Mutations in a nanobody against a KOW domain-containing protein

The starting design is a 119-residue nanobody (VHH), modelled against a KOW domain-containing protein from Gammaproteobacteria. Every structure and outcome here comes from computational prediction, not from laboratory measurement.

Target: MEKEFYEGNRSKTMPFVINDTVEITFGPAEGKLAVVISIDPNELSMSYLVEQGDGSGDLVIEAKHLKLI

Starting nanobody: QVQLQESGGGLVQSGGSLRLSCAASRNFSFRYEAGWYRQAPGNQRELVASITGSGRTDYVDSVKGRFTISRDIAENTVYLQMNSLNPEDTAVYYCKGLNVRNGRLYFYWGKGTQVTVSS

Computed backbone of the complex, before any changes:
């Protein structure tokens, strides 16, 4: 799980990996650009910690609300 | 070299208005996210307003309803219209432009423009 993320190995269960540039596609930050910096898996869905490009801080966003740029 | 240059700052009385401009040099286009930030003496630089590539805008609470960010792609310029200014808005205002190239996020800062609001 963490190994494939930090090694950059994409899969169906790991759609985003470290240092991916993403766009947030839902919620208050919709449209904002960010960089994926960590995983935050939970029992229901894969979530990622992303660092926003505008400097507003880090957000935890579900994989389904991220788009790879 | 990419450079962003702010203009339109200055001294204004409380209740007044200013319009800031941020012009980009060649080799940069404001097609992605851009924003305005400000820094008062002794404080950290804070986000004031942002505009996404699709044109969605967002603002810090203290300026909502008073400030408007906008962009003109053809003029390669981002603006901040500041109305109903008060002394707490006094700061150096910085423009930031984001770009995505080969899957990597890049950003560039302007040199800043001073805004001073007198009571």
């Amino acid at each position: 799980m963490e190994k494939e993320f930090y090694e950059g190995n994409r899969s169906k269960t790991m759609p985003f990996v470290i240092n991916d540039t993403v766009e947030i596609t839902f919620g208050p930050a919709e449209g904002k650009l960010a960089v994926v910096i960590s995983i935050d898996p939970n029992e229901l869905s894969m979530s990622y910690l992303v660092e926003q490009g505008d400097g507003s801080g880090d957000l935890v966003i579900e994989a389904k609300h991220l788009k790879l740029i | 070299q990419v450079q962003l240059q702010e203009s339109g700052g200055g001294l204004v009385q409380s209740g007044g208005s200013l319009r800031l401009s941020c012009a980009a040099s060649r080799n940069f286009s404001f097609r992605y996210e851009a924003g305005w930030y400000r820094q008062a003496p002794g404080n950290q630089r804070e986000l004031v307003a942002s505009i996404t590539g699709s044109g969605r805008t967002d603002y810090v609470d203290s300026v909502k309803g008073r400030f408007t960010i906008s962009r003109d792609i053809a003029e390669n310029t981002v603006y901040l219209q500041m109305n109903s200014l008060n002394p707490e808005d006094t700061a150096v205002y910085y423009c930031k432009g984001l770009n995505v190239r080969n899957g990597r996020l890049y950003f560039y800062w302007g040199k800043g423009t001073q805004v001073t609001v007198s009571s």

Residues are numbered sequentially along each chain, without an antibody numbering scheme. The nanobody's CDR1 sits against the target's strand residues Lys32 and Leu33, while CDR2 meets Lys32 and the Pro28–Gly31 stretch before it. CDR3 covers target Thr21, Leu33, Val35, Gly53 and Ile69, and framework residues Tyr37 and Leu47 touch target Asp54. Each mutation is made in the nanobody and judged against the parent sequence, the best design so far.

1. What does D58Y do in CDR2? Predicted binding is essentially unchanged. Asp58 has no steady target contact, whereas Tyr58 lies against target Ala29 and Lys32 and hydrogen-bonds to the backbone of Pro28 and Glu30. However, Lys32 loses its salt bridge with nanobody Glu33 and its hydrogen bond with Ser50, which may cancel the gain. The parent sequence stays.

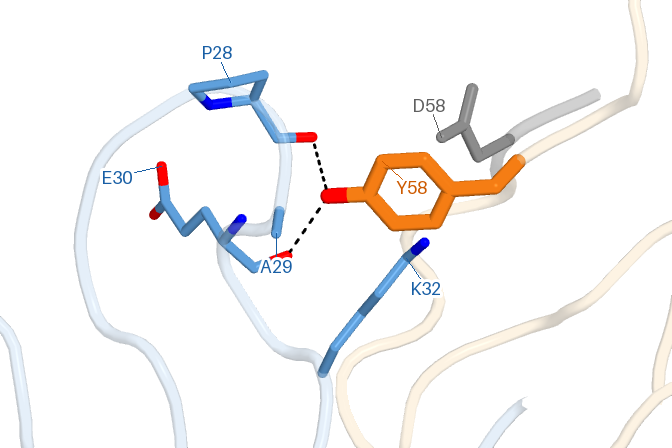
D58Y, with the old side chain in gray, the new one in orange, and target Pro28, Ala29, Glu30 and Lys32 in blue. Each close-up shows one of several predicted models, with close polar atoms joined by dashes; some don't hold up in repeat predictions, and the text doesn't count them.

2. What happens when E33D shortens an acidic side chain in CDR1? The mutation is predicted to be advantageous. Asp33 keeps the hydrogen bond to the backbone of target Leu33 and now rests against that residue. The salt bridge to target Lys32 goes, but so does a close approach to the negatively charged Asp54, and relief of that repulsion may explain the benefit. Nanobody Thr52 also gains contact with Lys32, while Ser50 and Leu47 lose theirs. E33D is carried forward.

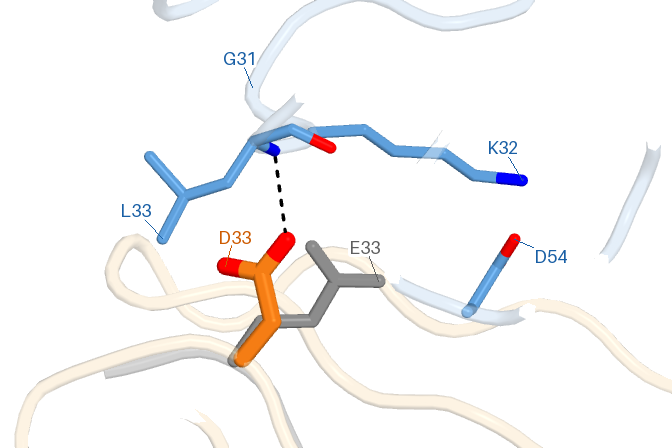
E33D beside target Gly31, Lys32, Leu33 and Asp54.

3. How does Y32L fare in CDR1? It is predicted to impair binding severely. Tyr32 lies against target Leu33, and the mutant cannot be placed reliably on the target. Leucine is hydrophobic but probably lacks the ring's reach and flat surface. Tyr32 stays.

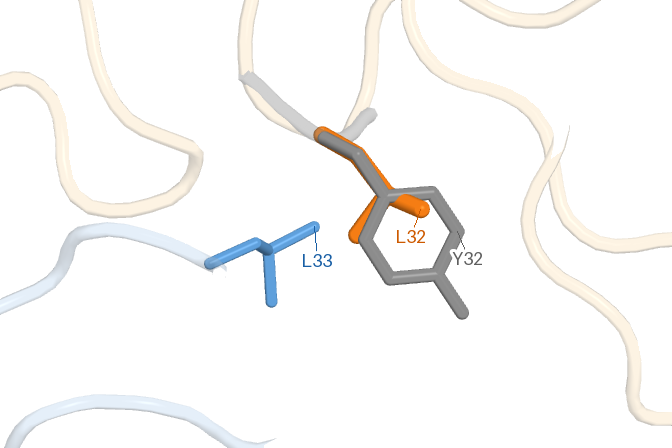
Y32L, laid onto the parent's pose, near target Leu33.

4. What is the effect of T52Y in CDR2? Predicted binding is greatly reduced, and the mutant is discarded. Thr52 fits against target Gly31 and Lys32, but no dependable arrangement emerges with tyrosine. Because glycine lets a partner approach the backbone closely, there may be little room for a ring.

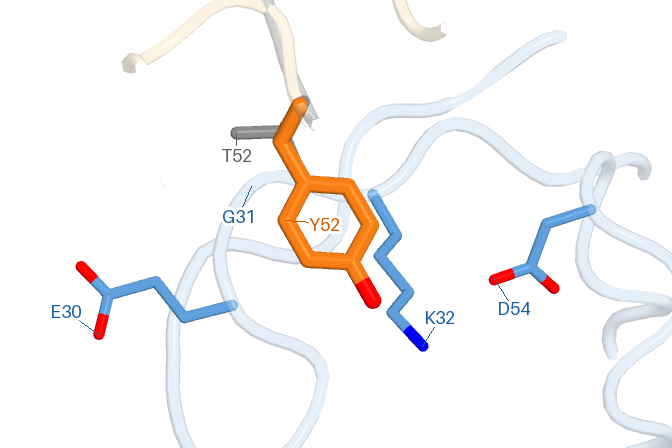
T52Y, laid onto the parent's pose, with target Glu30, Gly31, Lys32 and Asp54.

5. What about Y32W, a larger aromatic in CDR1? It is predicted to be highly damaging, and the complex becomes uncertain. With both leucine and tryptophan faring badly, the contact with target Leu33 seems to depend on tyrosine's particular size and shape. Tyr32 is retained.

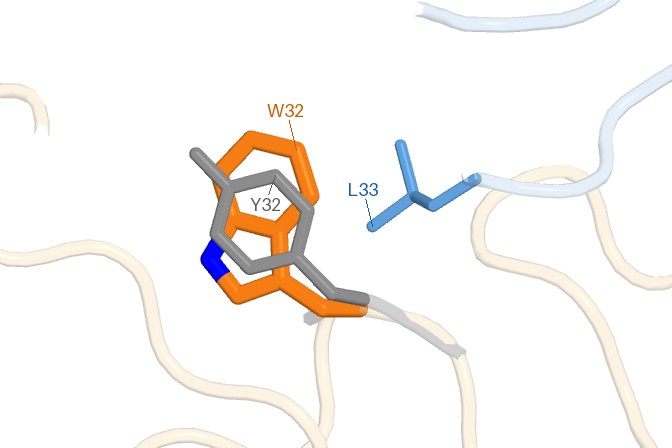
Y32W, laid onto the parent's pose, beside target Leu33.

6. How does the design respond to D33L in CDR1? Predicted binding falls sharply, with no trustworthy binding geometry. Leucine is close to aspartate in size, but its side chain cannot hydrogen-bond to the backbone of target Leu33, a plausible reason for the loss. Asp33 stays.

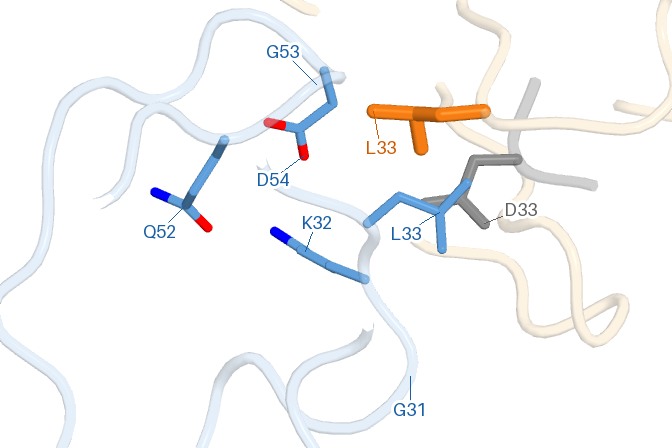
D33L among target Gly31, Lys32, Leu33, Gln52, Gly53 and Asp54.

7. What follows from the charge reversal R56D in CDR2? The mutation is predicted to impair binding greatly and is dropped. Arg56 hydrogen-bonds to the backbone of target Pro28 and Glu30, whereas the mutant finds no convincing fit. Aspartate is short and cannot donate hydrogen bonds to backbone carbonyls, and Glu30 may also repel it.

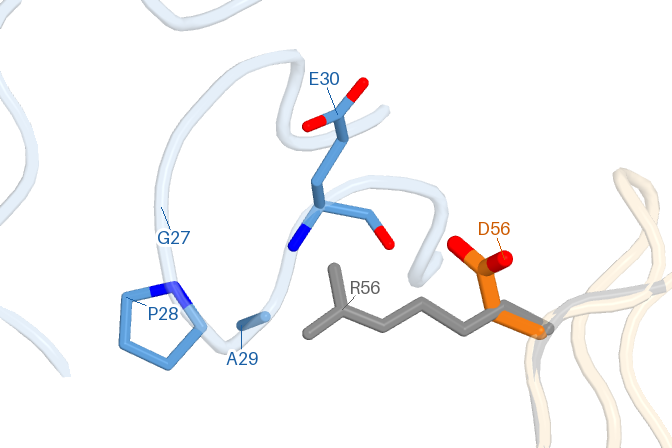
R56D, laid onto the parent's pose, by the target loop from Gly27 to Glu30.

8. How does R56F, an uncharged ring at that position, compare with the parent sequence? It is predicted to be very damaging, leaving the nanobody's placement unresolved. Charge repulsion cannot explain this result, so the likelier common cause is the loss of arginine's hydrogen bonds to the target loop. Arg56 is kept.

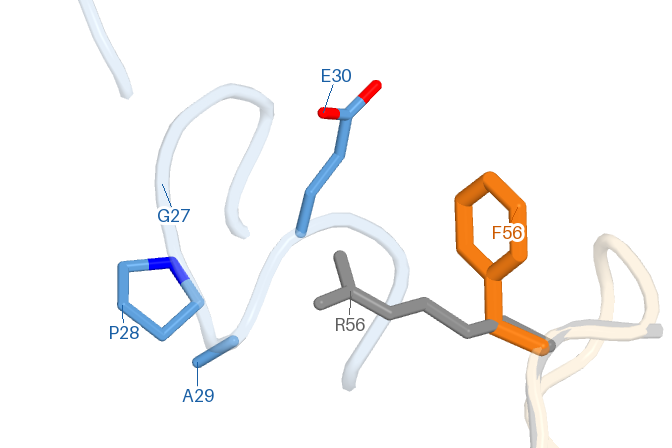
R56F, laid onto the parent's pose, with target Gly27, Pro28, Ala29 and Glu30.

9. What does D58Y do now that the parent sequence carries Asp33? Predicted binding is greatly improved. Asp58, which in this parent forms a salt bridge with target Lys32, gives way to a ring that covers Ala29 and Lys32 and hydrogen-bonds to the Glu30 backbone. Nanobody Ser50 also gains a hydrogen bond and close contact with target Asp54. In mutant 1, the same tyrosine cost Glu33 and Ser50 their bonds to Lys32. Those are already absent here, which may be why the outcome differs. D58Y is carried forward.

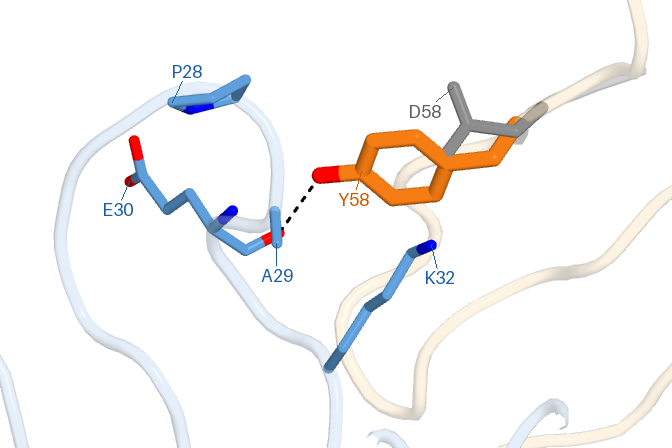
D58Y in the Asp33 background, with target Pro28, Ala29, Glu30 and Lys32.

10. What comes of L98M in CDR3? It is predicted to improve binding. Leu98 touches target Leu33 and Gly53, while Met98 lies along Gly53 and Asp54. Nanobody Gly103 adds a backbone-to-backbone hydrogen bond with target Thr21, and Arg104 meets Asn19. The flexible, unbranched methionine may let CDR3 settle more closely. L98M joins the parent sequence.

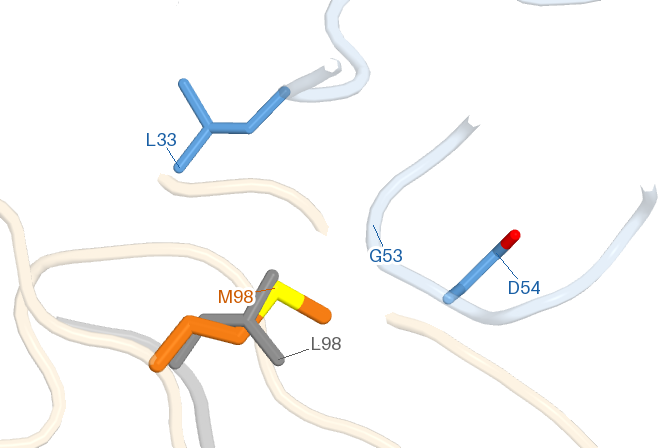
L98M near target Leu33, Gly53 and Asp54.

11. How does S50Y in CDR2 affect the design? Predicted binding is strongly reduced. Tyr50 still touches target Asp54 but loses serine's hydrogen bond, and the nanobody shifts. Its Tyr37 and Met98 lose contact with Asp54, and Leu105 with target Leu33, suggesting that the ring is too bulky. Ser50 stays.

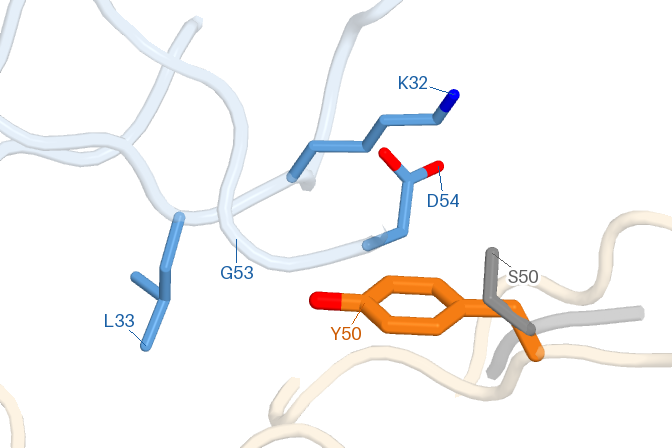
S50Y with target Lys32, Leu33, Gly53 and Asp54.

12. What is the result of D33Y in CDR1? The mutation is predicted to be severely damaging and yields no reliable complex. Tyrosine can form hydrogen bonds, but its hydroxyl probably sits too far out to replace aspartate's bond to the target Leu33 backbone. Asp33 remains.

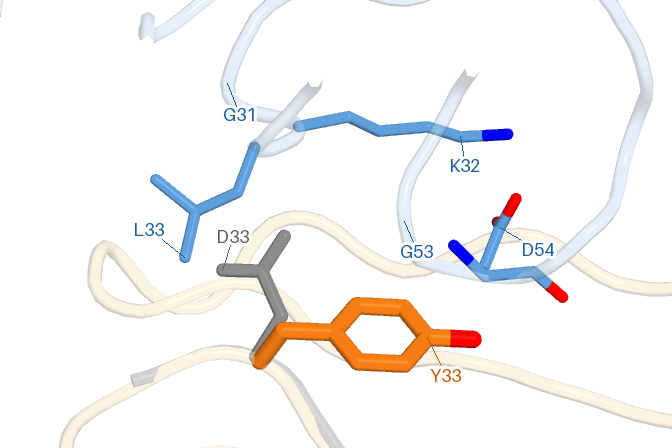
D33Y, laid onto the parent's pose, among target Gly31, Lys32, Leu33, Gly53 and Asp54.

13. What if M98G removes a CDR3 side chain? Predicted binding drops steeply, and the mutant has no well-defined position on the target. Glycine cannot replace methionine's contact with target Gly53 and Asp54, and it may also loosen the loop. Met98 is kept.

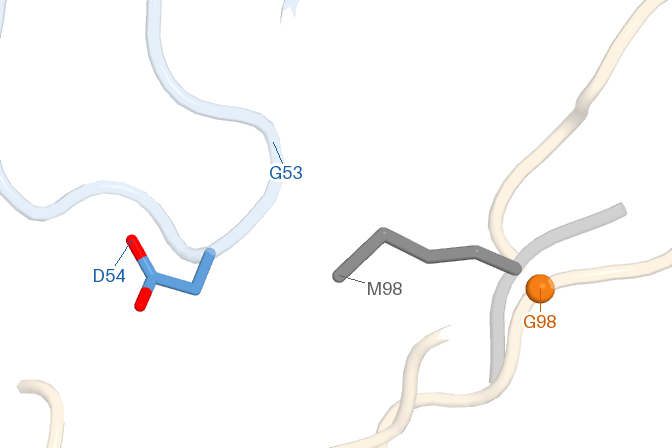
M98G, laid onto the parent's pose, by target Gly53 and Asp54.

14. How does Y58R fare in CDR2? It is predicted to impair binding heavily, and the docking becomes uncertain. Arginine removes the ring that covers target Ala29 and Lys32, and it may put a positive charge too near that lysine. Tyr58 stays.

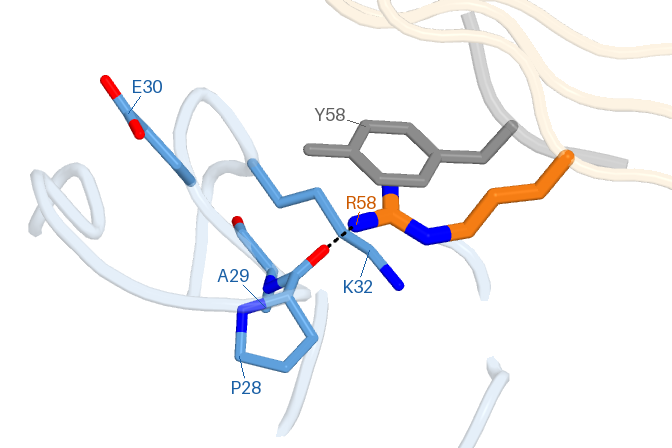
Y58R with target Pro28, Ala29, Glu30 and Lys32.

15. What does G103Y do in CDR3? It is predicted to be tolerated, with no clear gain. The backbone keeps its hydrogen bonds to target Thr21, and the ring reaches Arg10, Leu68 and Ile69. Meanwhile, nanobody Leu105 loses contact with target Leu33, perhaps offsetting those additions. The parent sequence keeps Gly103.

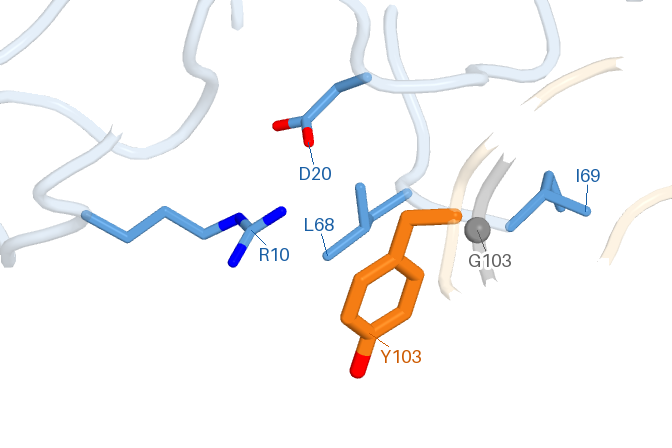
G103Y near target Arg10, Asp20, Leu68 and Ile69.

16. What is the effect of F107L in CDR3? Predicted binding is about the same. Phe107 rests on target Gly53, which leucine only grazes, and nanobody Leu105 again loses target Leu33. These contacts do not explain why the cost is negligible, though the position may be peripheral. Phe107 is retained.

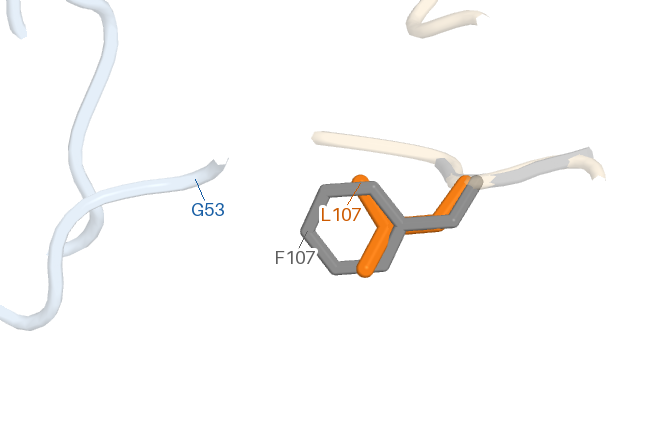
F107L beside target Gly53.

The best design overall is mutant 10, carrying E33D/D58Y/L98M. Its interface is modelled with confidence, and its predicted binding is much improved over the start.

Final nanobody: QVQLQESGGGLVQSGGSLRLSCAASRNFSFRYDAGWYRQAPGNQRELVASITGSGRTYYVDSVKGRFTISRDIAENTVYLQMNSLNPEDTAVYYCKGMNVRNGRLYFYWGKGTQVTVSS

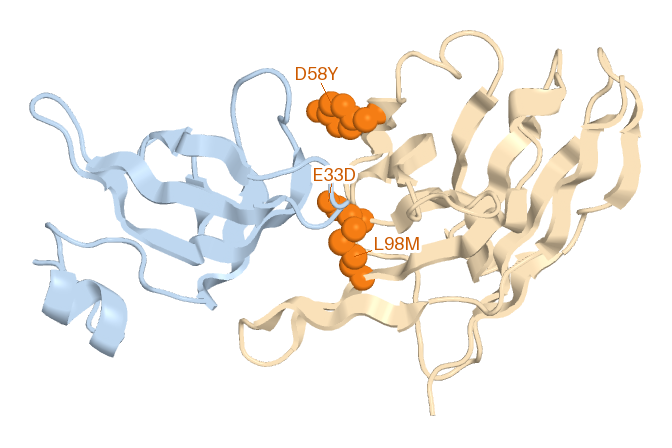
The final complex, with the target in pale blue, the nanobody in pale orange, and the side chains changed by E33D/D58Y/L98M as orange spheres.

For this target, the predictions favor a binder that combines hydrogen bonds to exposed backbone with closely fitted side chains. At target Leu33, they favor tyrosine at nanobody position 32 and a short hydrogen-bond acceptor, aspartate, at 33. Along target Pro28–Lys32, they favor a compact Thr52, a long hydrogen-bond donor in Arg56 and, with Asp33 present, the ring of Tyr58. Target Gly53 and Asp54 suit a small, polar Ser50 and a flexible Met98. Nanobody Tyr37, Leu47, Lys96, Val100, Arg104 and Leu105 also make contacts but are untested, while positions 103 and 107 each tolerate the one substitution tried.

The predictions argue against bulky rings at 33, 50 and 52, leucine or tryptophan at 32, losing the hydrogen bonds at 33 or 56, arginine at 58 and glycine at 98. They also suggest retesting a neutral mutation once a neighboring residue has changed.